Designing a minibinder for a putative pre-16S rRNA nuclease

The target is a putative pre-16S rRNA nuclease from Myxococcia.

Target sequence: MPRRVVAVDLGTRRMGVAVTDGLGLTAQPHATIERHGGQRDLDAIAAVVKQFDAERVVLGLPLDPEGRAGRAARSAEAFAERLRAVLTVPVEMIDESFSTVEATEVLLAADMSREKRKQVIDRVAAAIILQRWLAARPVLPESAP

Starting binder sequence: NKEDNNKAAIYATLLYQSRRNKEKVKKLSKKEIEKLVDYIIDEIKETYPKASKKFLKKLKKRYIKVLKLMKKNGGNLPLRIFKKIMKGV

Modelled complex:
Amino acid sequence: MPRRVVAVDLGTRRMGVAVTDGLGLTAQPHATIERHGGQRDLDAIAAVVKQFDAERVVLGLPLDPEGRAGRAARSAEAFAERLRAVLTVPVEMIDESFSTVEATEVLLAADMSREKRKQVIDRVAAAIILQRWLAARPVLPESAP
Amino acid sequence: NKEDNNKAAIYATLLYQSRRNKEKVKKLSKKEIEKLVDYIIDEIKETYPKASKKFLKKLKKRYIKVLKLMKKNGGNLPLRIFKKIMKGV
Repeated sequence: MPRRVVAVDLGTRRMGVAVTDGLGLTAQPHATIERHGGQRDLDAIAAVVKQFDAERVVLGLPLDPEGRAGRAARSAEAFAERLRAVLTVPVEMIDESFSTVEATEVLLAADMSREKRKQVIDRVAAAIILQRWLAARPVLPESAP
Repeated sequence: NKEDNNKAAIYATLLYQSRRNKEKVKKLSKKEIEKLVDYIIDEIKETYPKASKKFLKKLKKRYIKVLKLMKKNGGNLPLRIFKKIMKGV
């Protein structure tokens, strides 16, 4: 029985959120959540996990081009640790080095204005992160309802 | 507005996914493609409960056409053709 997975693209001001479909085949861009810091951010993600009965959170790890963890990566890791403390499901980190570039490319290919791209890029990037995560694992069985 | 932003996010995500799932689409029958898109539409409704019925119906019809044409063309679909089929969604 496959359960849903929630992906989060952490930004400084906003979090992009995406969720898998019930078959684990595609990712749906769910929301852009304003960051307020502290427990509020954690609670917002926990609410999404509860809403979709997710089995796992996938959090983007923003590495530099050389694959090294800088300040942004350390901040994401710290957020992941706090999130693990409030969730009952695992939080997995995945390299997101090119997810924003891919999001920008697809939004440009879709002929979106700069203003529209700014409004949607975070959740599209989260969906890309989640789609990459799905591609790295076996196809789900048909036994799920 | 928020509704336009939701549609834009959905459109971009479907474009991205179609390109990444071309090998899977090749293996699906035409009927299986229709079922897959039905399921995708149902999940979009859950994620975006305020999405209009008119929008979802048009999206379903056009995306089915995209995937069936991809299947016919060995999993490939030029960006120009994707845009042409999806025009007005």

However plausible they seem, all structures and binding effects here are computed, not measured.

The first variant, Y16N, replaces a tyrosine in the binder's first helix that rests against target Glu102, Ile128 and Gln131. True or false: it is predicted to bind less tightly than the starting design? True, far less tightly, and no reliable bound position emerges. Small, polar asparagine probably cannot cover the surface that the ring does.

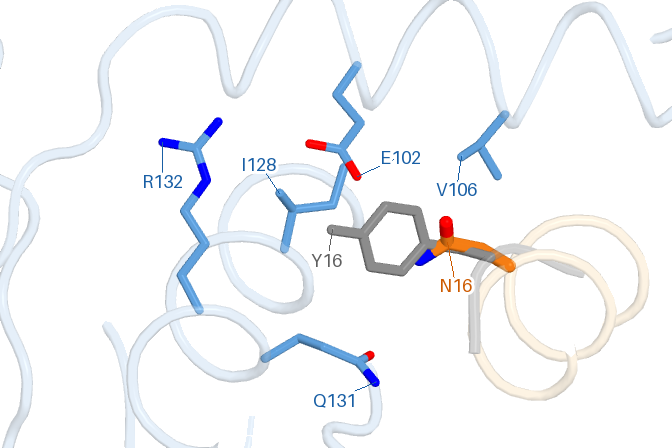
Y16N beside target Glu102, Ile128 and Gln131, with the old side chain gray, the new one orange and target residues blue. The close-ups each come from a single predicted structure, whose polar contacts are dashed; the discussion ignores those that don't recur across predictions.

Binder Asn5 hydrogen-bonds to target Lys116. In the binder's second helix, Tyr39 meets target Asp21, Gly22 and Leu23, and Glu46 pairs with target Arg4. Is predicted binding preserved, improved or reduced following N5Q, Y39L and E46K? Greatly reduced. Gln5 bonds to target Arg123 instead, Leu39 keeps only Leu23, and Lys46 faces a like charge. No single replacement can be blamed.

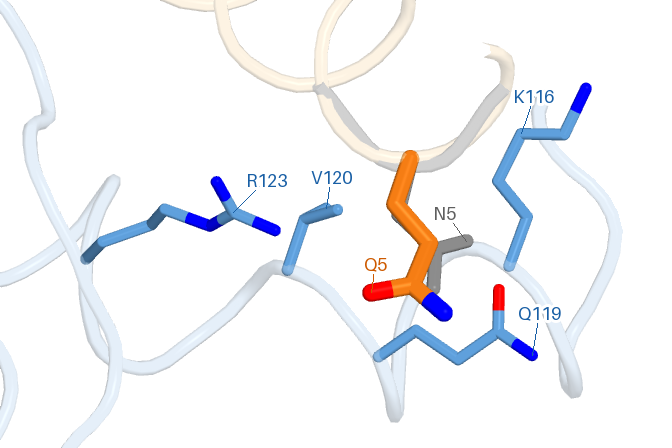
N5Q beside target Lys116, Gln119, Val120 and Arg123.

Binder Ala9 nestles against target Pro29, Val120 and Arg123, binder Asn21 has no lasting contact, and Tyr39 holds the target's Asp21 loop. Can you tell whether A9L, N21L and Y39K together improve or worsen modelled binding? They worsen it sharply, leaving no dependable pose. Leucine may crowd alanine's niche, though losing the ring could also matter.

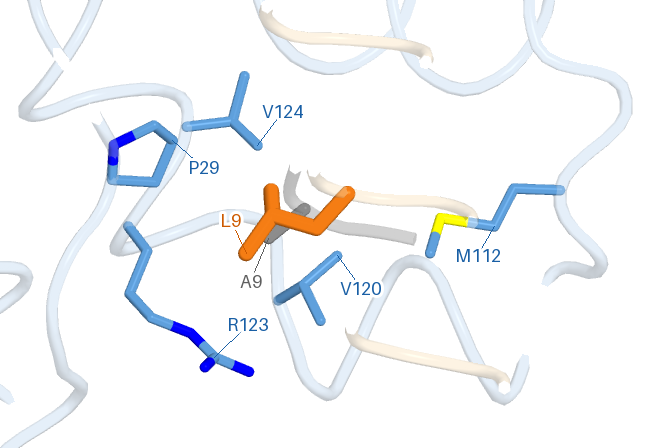
A9L among target Pro29, Val120 and Arg123.

Binder Ala8 touches target Met112 and Lys116, Ile10 grazes target Pro29, and Tyr16 covers target Ile128. Do A8V, I10T and Y16F give the target a stronger predicted partner? No, a much weaker one, with uncertain placement. Valine and threonine may strain the helix, or the lost hydroxyl may count.

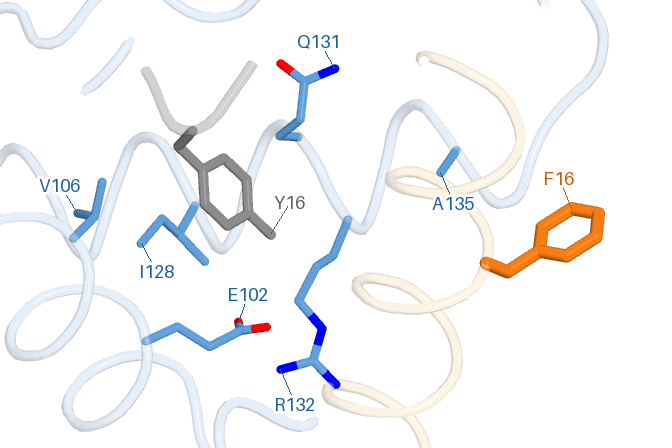
Y16F, overlaid on the starting pose, near target Glu102, Ile128 and Gln131.

Y39F removes the hydroxyl from binder Tyr39, which hydrogen-bonds to the backbone of target Gly22 and Leu23. True or false: computed binding weakens? False; it is roughly equal, so the starting design stays. Phe39 loses those bonds but still lies against Asp21 and Leu23, suggesting that the ring matters more than its hydroxyl.

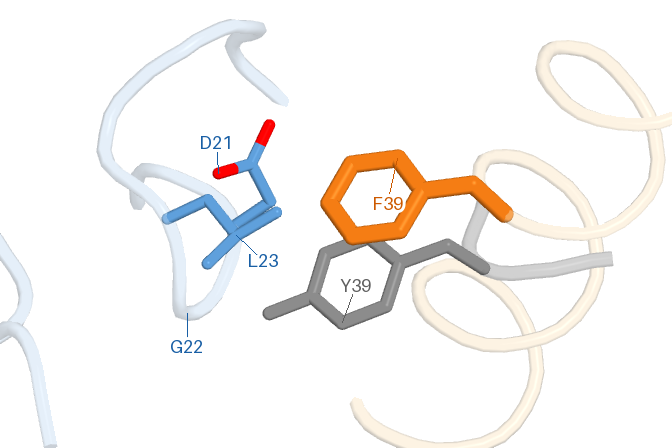
Y39F beside target Asp21, Gly22 and Leu23.

Leu79, in the binder's fourth helix, leans on target Ala109. Is predicted binding preserved, improved or reduced following L79I? Preserved, and the replacement is not kept. Ile79 only brushes Ala109, so this contact appears forgiving.

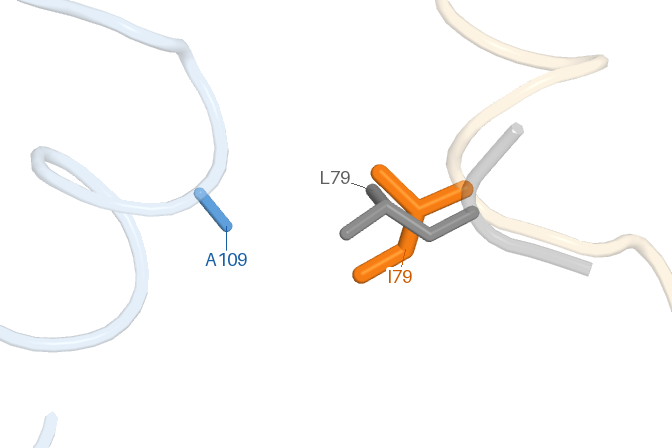
L79I beside target Ala109.

Y16V puts a small hydrophobic residue where the binder's tyrosine meets target Glu102, Ile128 and Gln131. Does it improve or worsen modelled binding? It worsens it greatly, and the binder finds no convincing position. Valine fares like asparagine, which suggests that this site needs reach as well as hydrophobic surface.

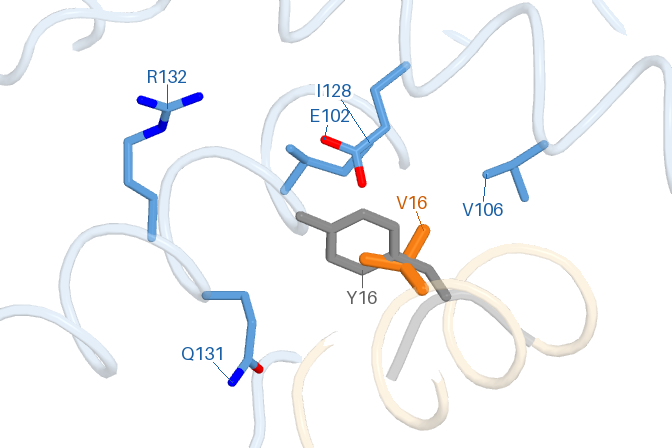
Y16V beside target Glu102, Ile128 and Gln131.

E46K alone reverses the charge of binder Glu46, the salt-bridge partner of target Arg4. Does the target gain a stronger predicted partner? Yes, and this variant becomes the current lead. Lys46 sits near the positive Arg4, so the contacts do not explain the gain. The earlier loss with N5Q, Y39L and E46K now seems to involve one or both of the first two.

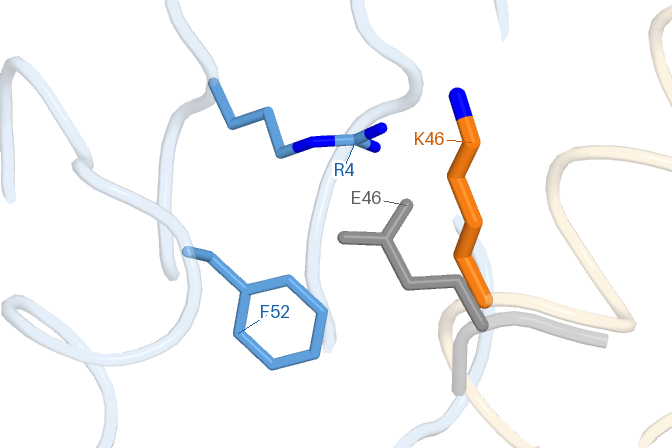
E46K near target Arg4 and Phe52.

Binder Asn6 hydrogen-bonds to target Arg123, Thr13 touches target Pro29, and Lys46 neighbors target Arg4. True or false: the N6D, T13V and K46V variant is expected to bind less tightly than the current lead? False; it is predicted to bind more tightly, and all three carry forward. Asp6 forms a salt bridge with Arg123, Val13 adds target Val124 and Ala127, and Val46 meets target Phe52. Charge pairing and hydrophobic contact may both contribute.

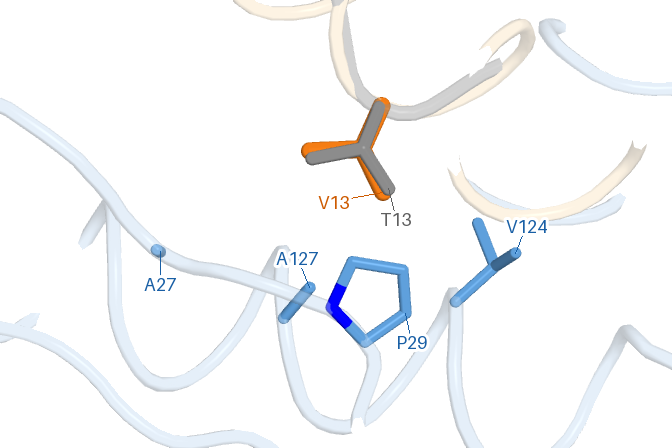
T13V among target Pro29, Val124 and Ala127.

Binder Leu15 lies along target Val106, Ala109 and Ala110, Tyr16 covers target Ile128, and Glu43 pairs with target Arg4. Is computed binding preserved, improved or reduced following L15Y, Y16Q and E43K? Severely reduced, with no trustworthy pose. Crowding at 15, a missing ring at 16 and repulsion at 43 are all possible causes.

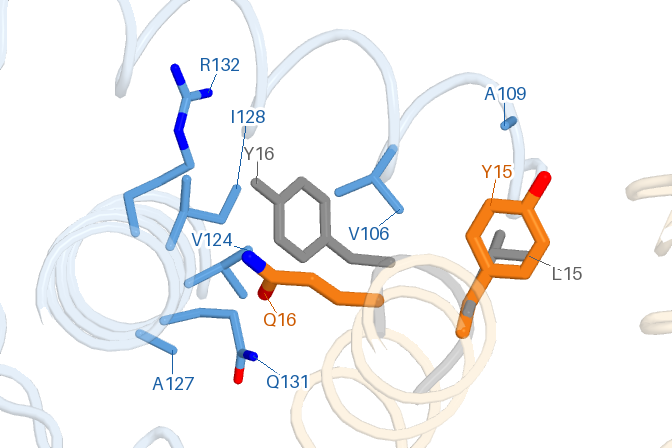
Y16Q and L15Y, overlaid on the earlier pose, near target Val106, Ala109 and Ile128.

Ile44, in the binder's second helix, only grazes target Gln28. Can you tell whether I44V improves or worsens predicted binding? It worsens it. Val44 grazes Gln28 too, so the interface offers no explanation; the missing methyl group may support the binder's own fold.

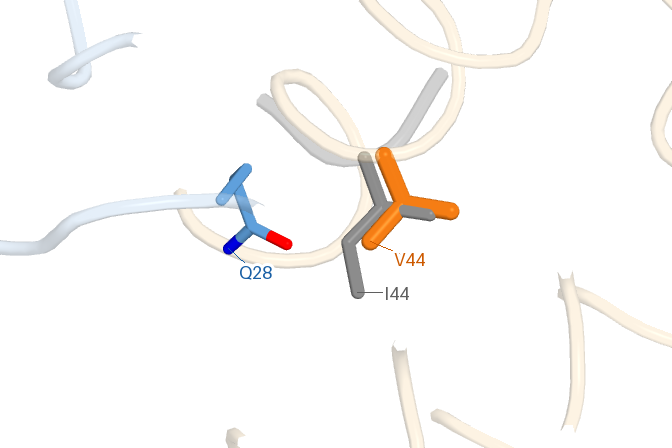
I44V beside target Gln28.

Binder Lys7 and Lys30 make no consistent target contact, while Val46 rests on target Phe52. Do K7G, K30D and V46K make a stronger modelled partner? No, a far weaker one. Lys46 gives up Phe52 and scarcely reaches target Arg4, and binder Asn5 loses its bond to target Lys116. Since an earlier lead tolerates Lys46, glycine loosening the first helix is a reasonable but unproven suspect.

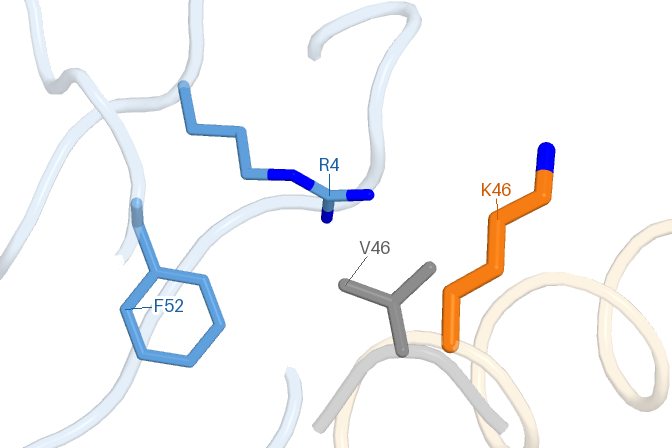
V46K near target Arg4 and Phe52.

Binder Ile10 skims target Pro29, Tyr39 now contacts target Asp21 and Leu25, and Lys83 bonds to target Asp111 and the Ala109 backbone. True or false: I10T, Y39K and K83Q weaken predicted binding? True. Thr10 still skims Pro29, Lys39 touches only target Leu23, and Gln83 keeps the backbone bond without the Asp111 salt bridge. Losing either the ring or the charge pair could be costly.

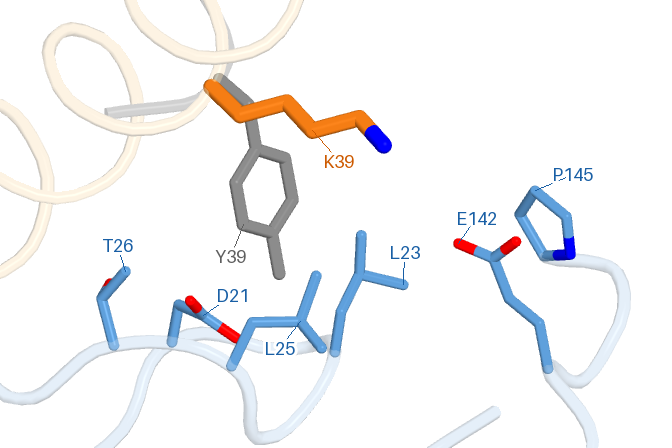
Y39K near target Asp21, Leu23 and Leu25.

V13F enlarges the binder residue that touches target Pro29, Val124 and Ala127. Could you check whether it gives a stronger predicted partner? It does, and becomes the current lead. Phe13 lies along target Thr26, Ala27, Gln28 and Pro29, while binder Arg19 gains a salt bridge with target Glu105. The broad ring probably suits this extended stretch, offsetting the bond that binder Gln17 loses to Ala27.

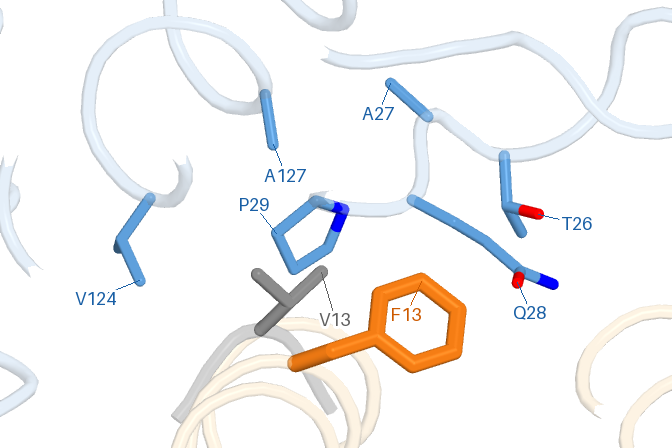
V13F beside target Thr26, Ala27, Gln28 and Pro29.

Binder Ile44 still makes only glancing contact with target Gln28. Is modelled binding preserved, improved or reduced following I44T? Greatly reduced. Thr44 brushes Gln28 as before, but binder Phe13 and Gln17 lose target Thr26, and the new Arg19 salt bridge disappears. Together with I44V, this suggests that isoleucine's hydrophobic bulk helps position the binder's helices.

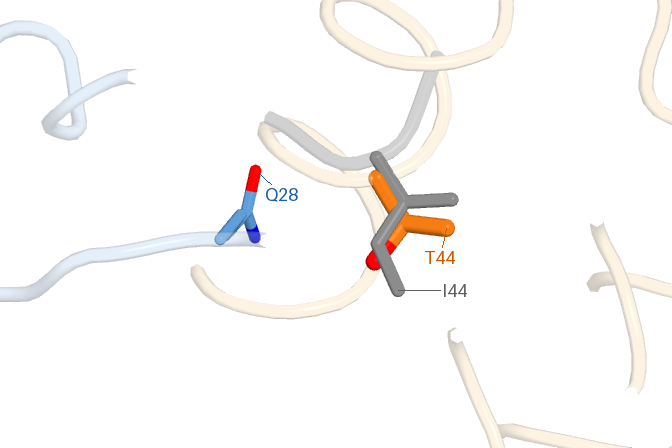
I44T beside target Gln28.

Binder Ala9 sits against target Pro29, Val120 and Arg123, Ala12 lightly touches a hydrophobic patch around target Leu107, and Tyr16 meets target Val106, Ile128 and Gln131. Do A9I, A12L and Y16V improve or worsen computed binding? They worsen it greatly. Ile9 keeps its neighbors and Leu12 presses into the patch, but Val16 hardly reaches Val106, and binder Leu15 loses target Ala109 and Ala110. Given its earlier result, Y16V could account for much of this.

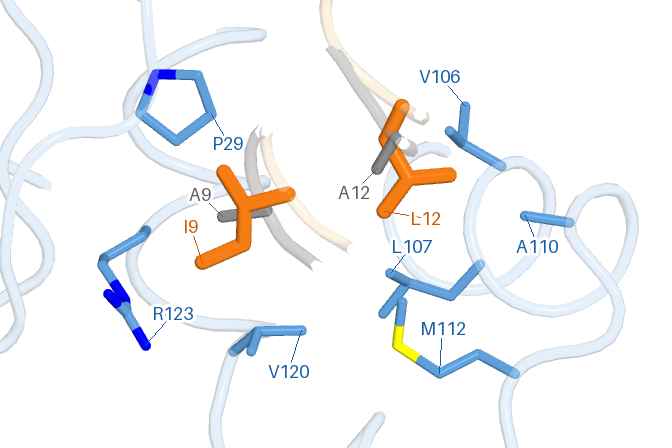
A12L and A9I among target Pro29, Val106, Leu107 and Val120.

Thr47, in the binder's second helix, contacts target Val19 and hydrogen-bonds with target Gln28 and His30. Does T47Q offer a stronger predicted partner? No, an equivalent one, so threonine stays. Gln47 bonds to His30 and the Val19 backbone and reaches target Phe52, apparently trading one polar network for another.

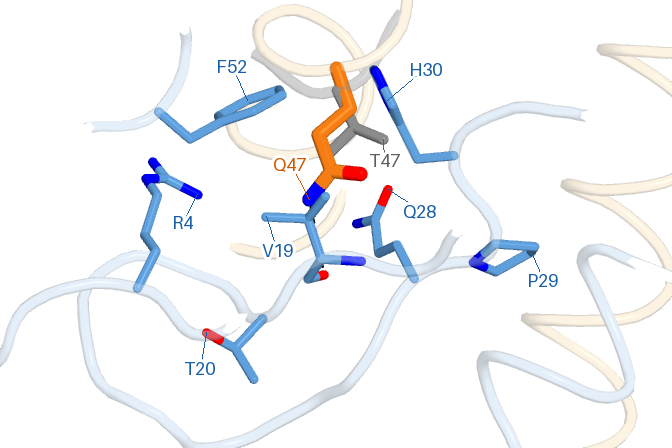
T47Q near target Val19, Gln28, His30 and Phe52.

Binder Tyr16 covers target Val106, Ile128 and Gln131, Tyr39 grips the target's Asp21 loop, and Leu79 touches target Ala109. True or false: Y16M, Y39M and L79I loosen modelled binding? True. Met16 reaches target Val106, Val124 and Ile128, and Ile79 keeps Ala109, but Met39 merely brushes target Leu23. With L79I neutral earlier, the lost rings are the likelier cause, although methionine's length may partly compensate at 16.

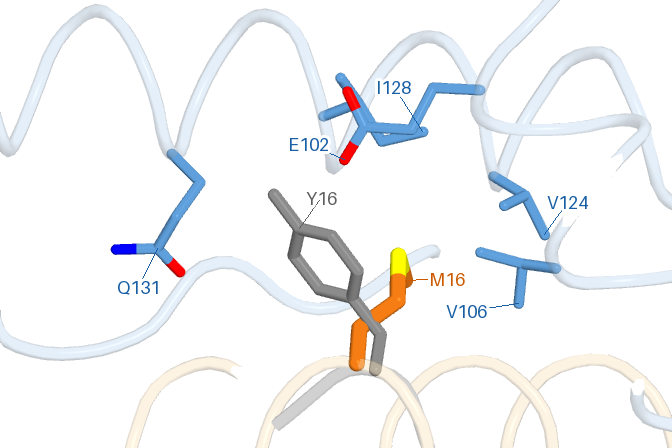
Y16M beside target Val106, Val124 and Ile128.

Binder Ala8 touches target Met112 and Lys116, Phe13 spans target Thr26 to Pro29, and Glu43 pairs with target Arg4. Can you tell whether A8R, F13M and E43Y improve or worsen predicted binding? They worsen it greatly, and the binder shifts. Arg8 keeps only Met112, Met13 meets target Pro29, Val124 and Ala127, and Tyr43 exchanges the salt bridge for target Val19 and Gln28. Any of the three could contribute.

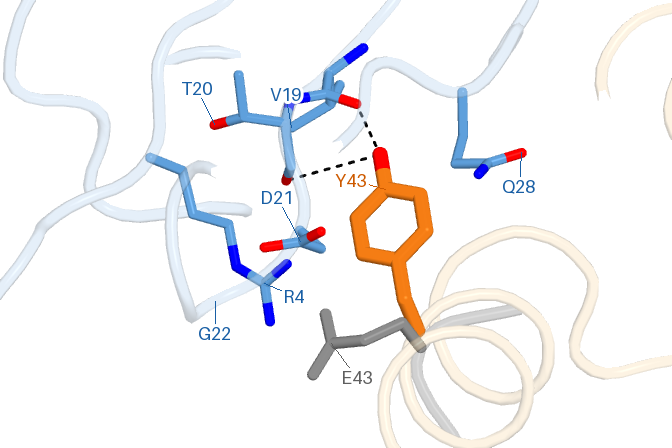
E43Y near target Arg4, Val19 and Gln28.

The best design overall is the V13F variant, which differs from the start by N6D, T13F and E46V. It is predicted to bind far better, with a confidently modelled interface.

Final binder sequence: NKEDNDKAAIYAFLLYQSRRNKEKVKKLSKKEIEKLVDYIIDEIKVTYPKASKKFLKKLKKRYIKVLKLMKKNGGNLPLRIFKKIMKGV

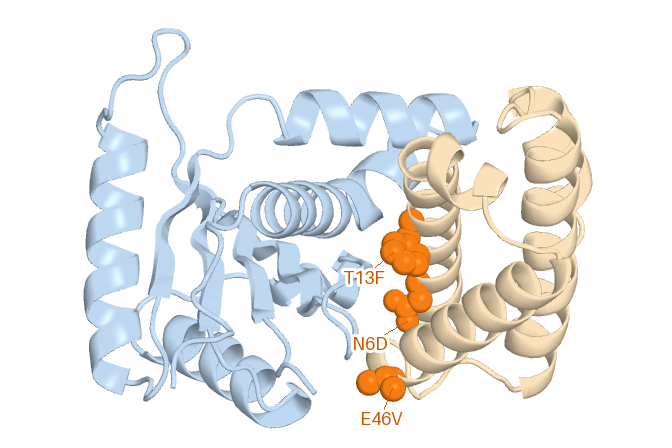
The final complex, with the target pale blue, the binder pale orange and the side chains from N6D, T13F and E46V as orange spheres.

The predictions favor a first helix with two aromatic anchors: Phe13 along target Thr26 to Pro29, and Tyr16 against target Val106, Ile128 and Gln131. Alanines at binder positions 8, 9 and 12, and Asp6 facing target Arg123, also appear suitable, although none is tested alone.

In the binder's second helix, they favor a ring at 39 against the target's Asp21 loop, isoleucine at 44 and a hydrogen-bonding side chain at 47. Position 46 does not need its acid. Binder Glu43 and Lys83 pair with target Arg4 and Asp111 and seem worth keeping. The clearest things to avoid are a short side chain at 16 and a smaller or polar one at 44; combined replacements also caution against extra bulk at the alanines and glycine within the first helix.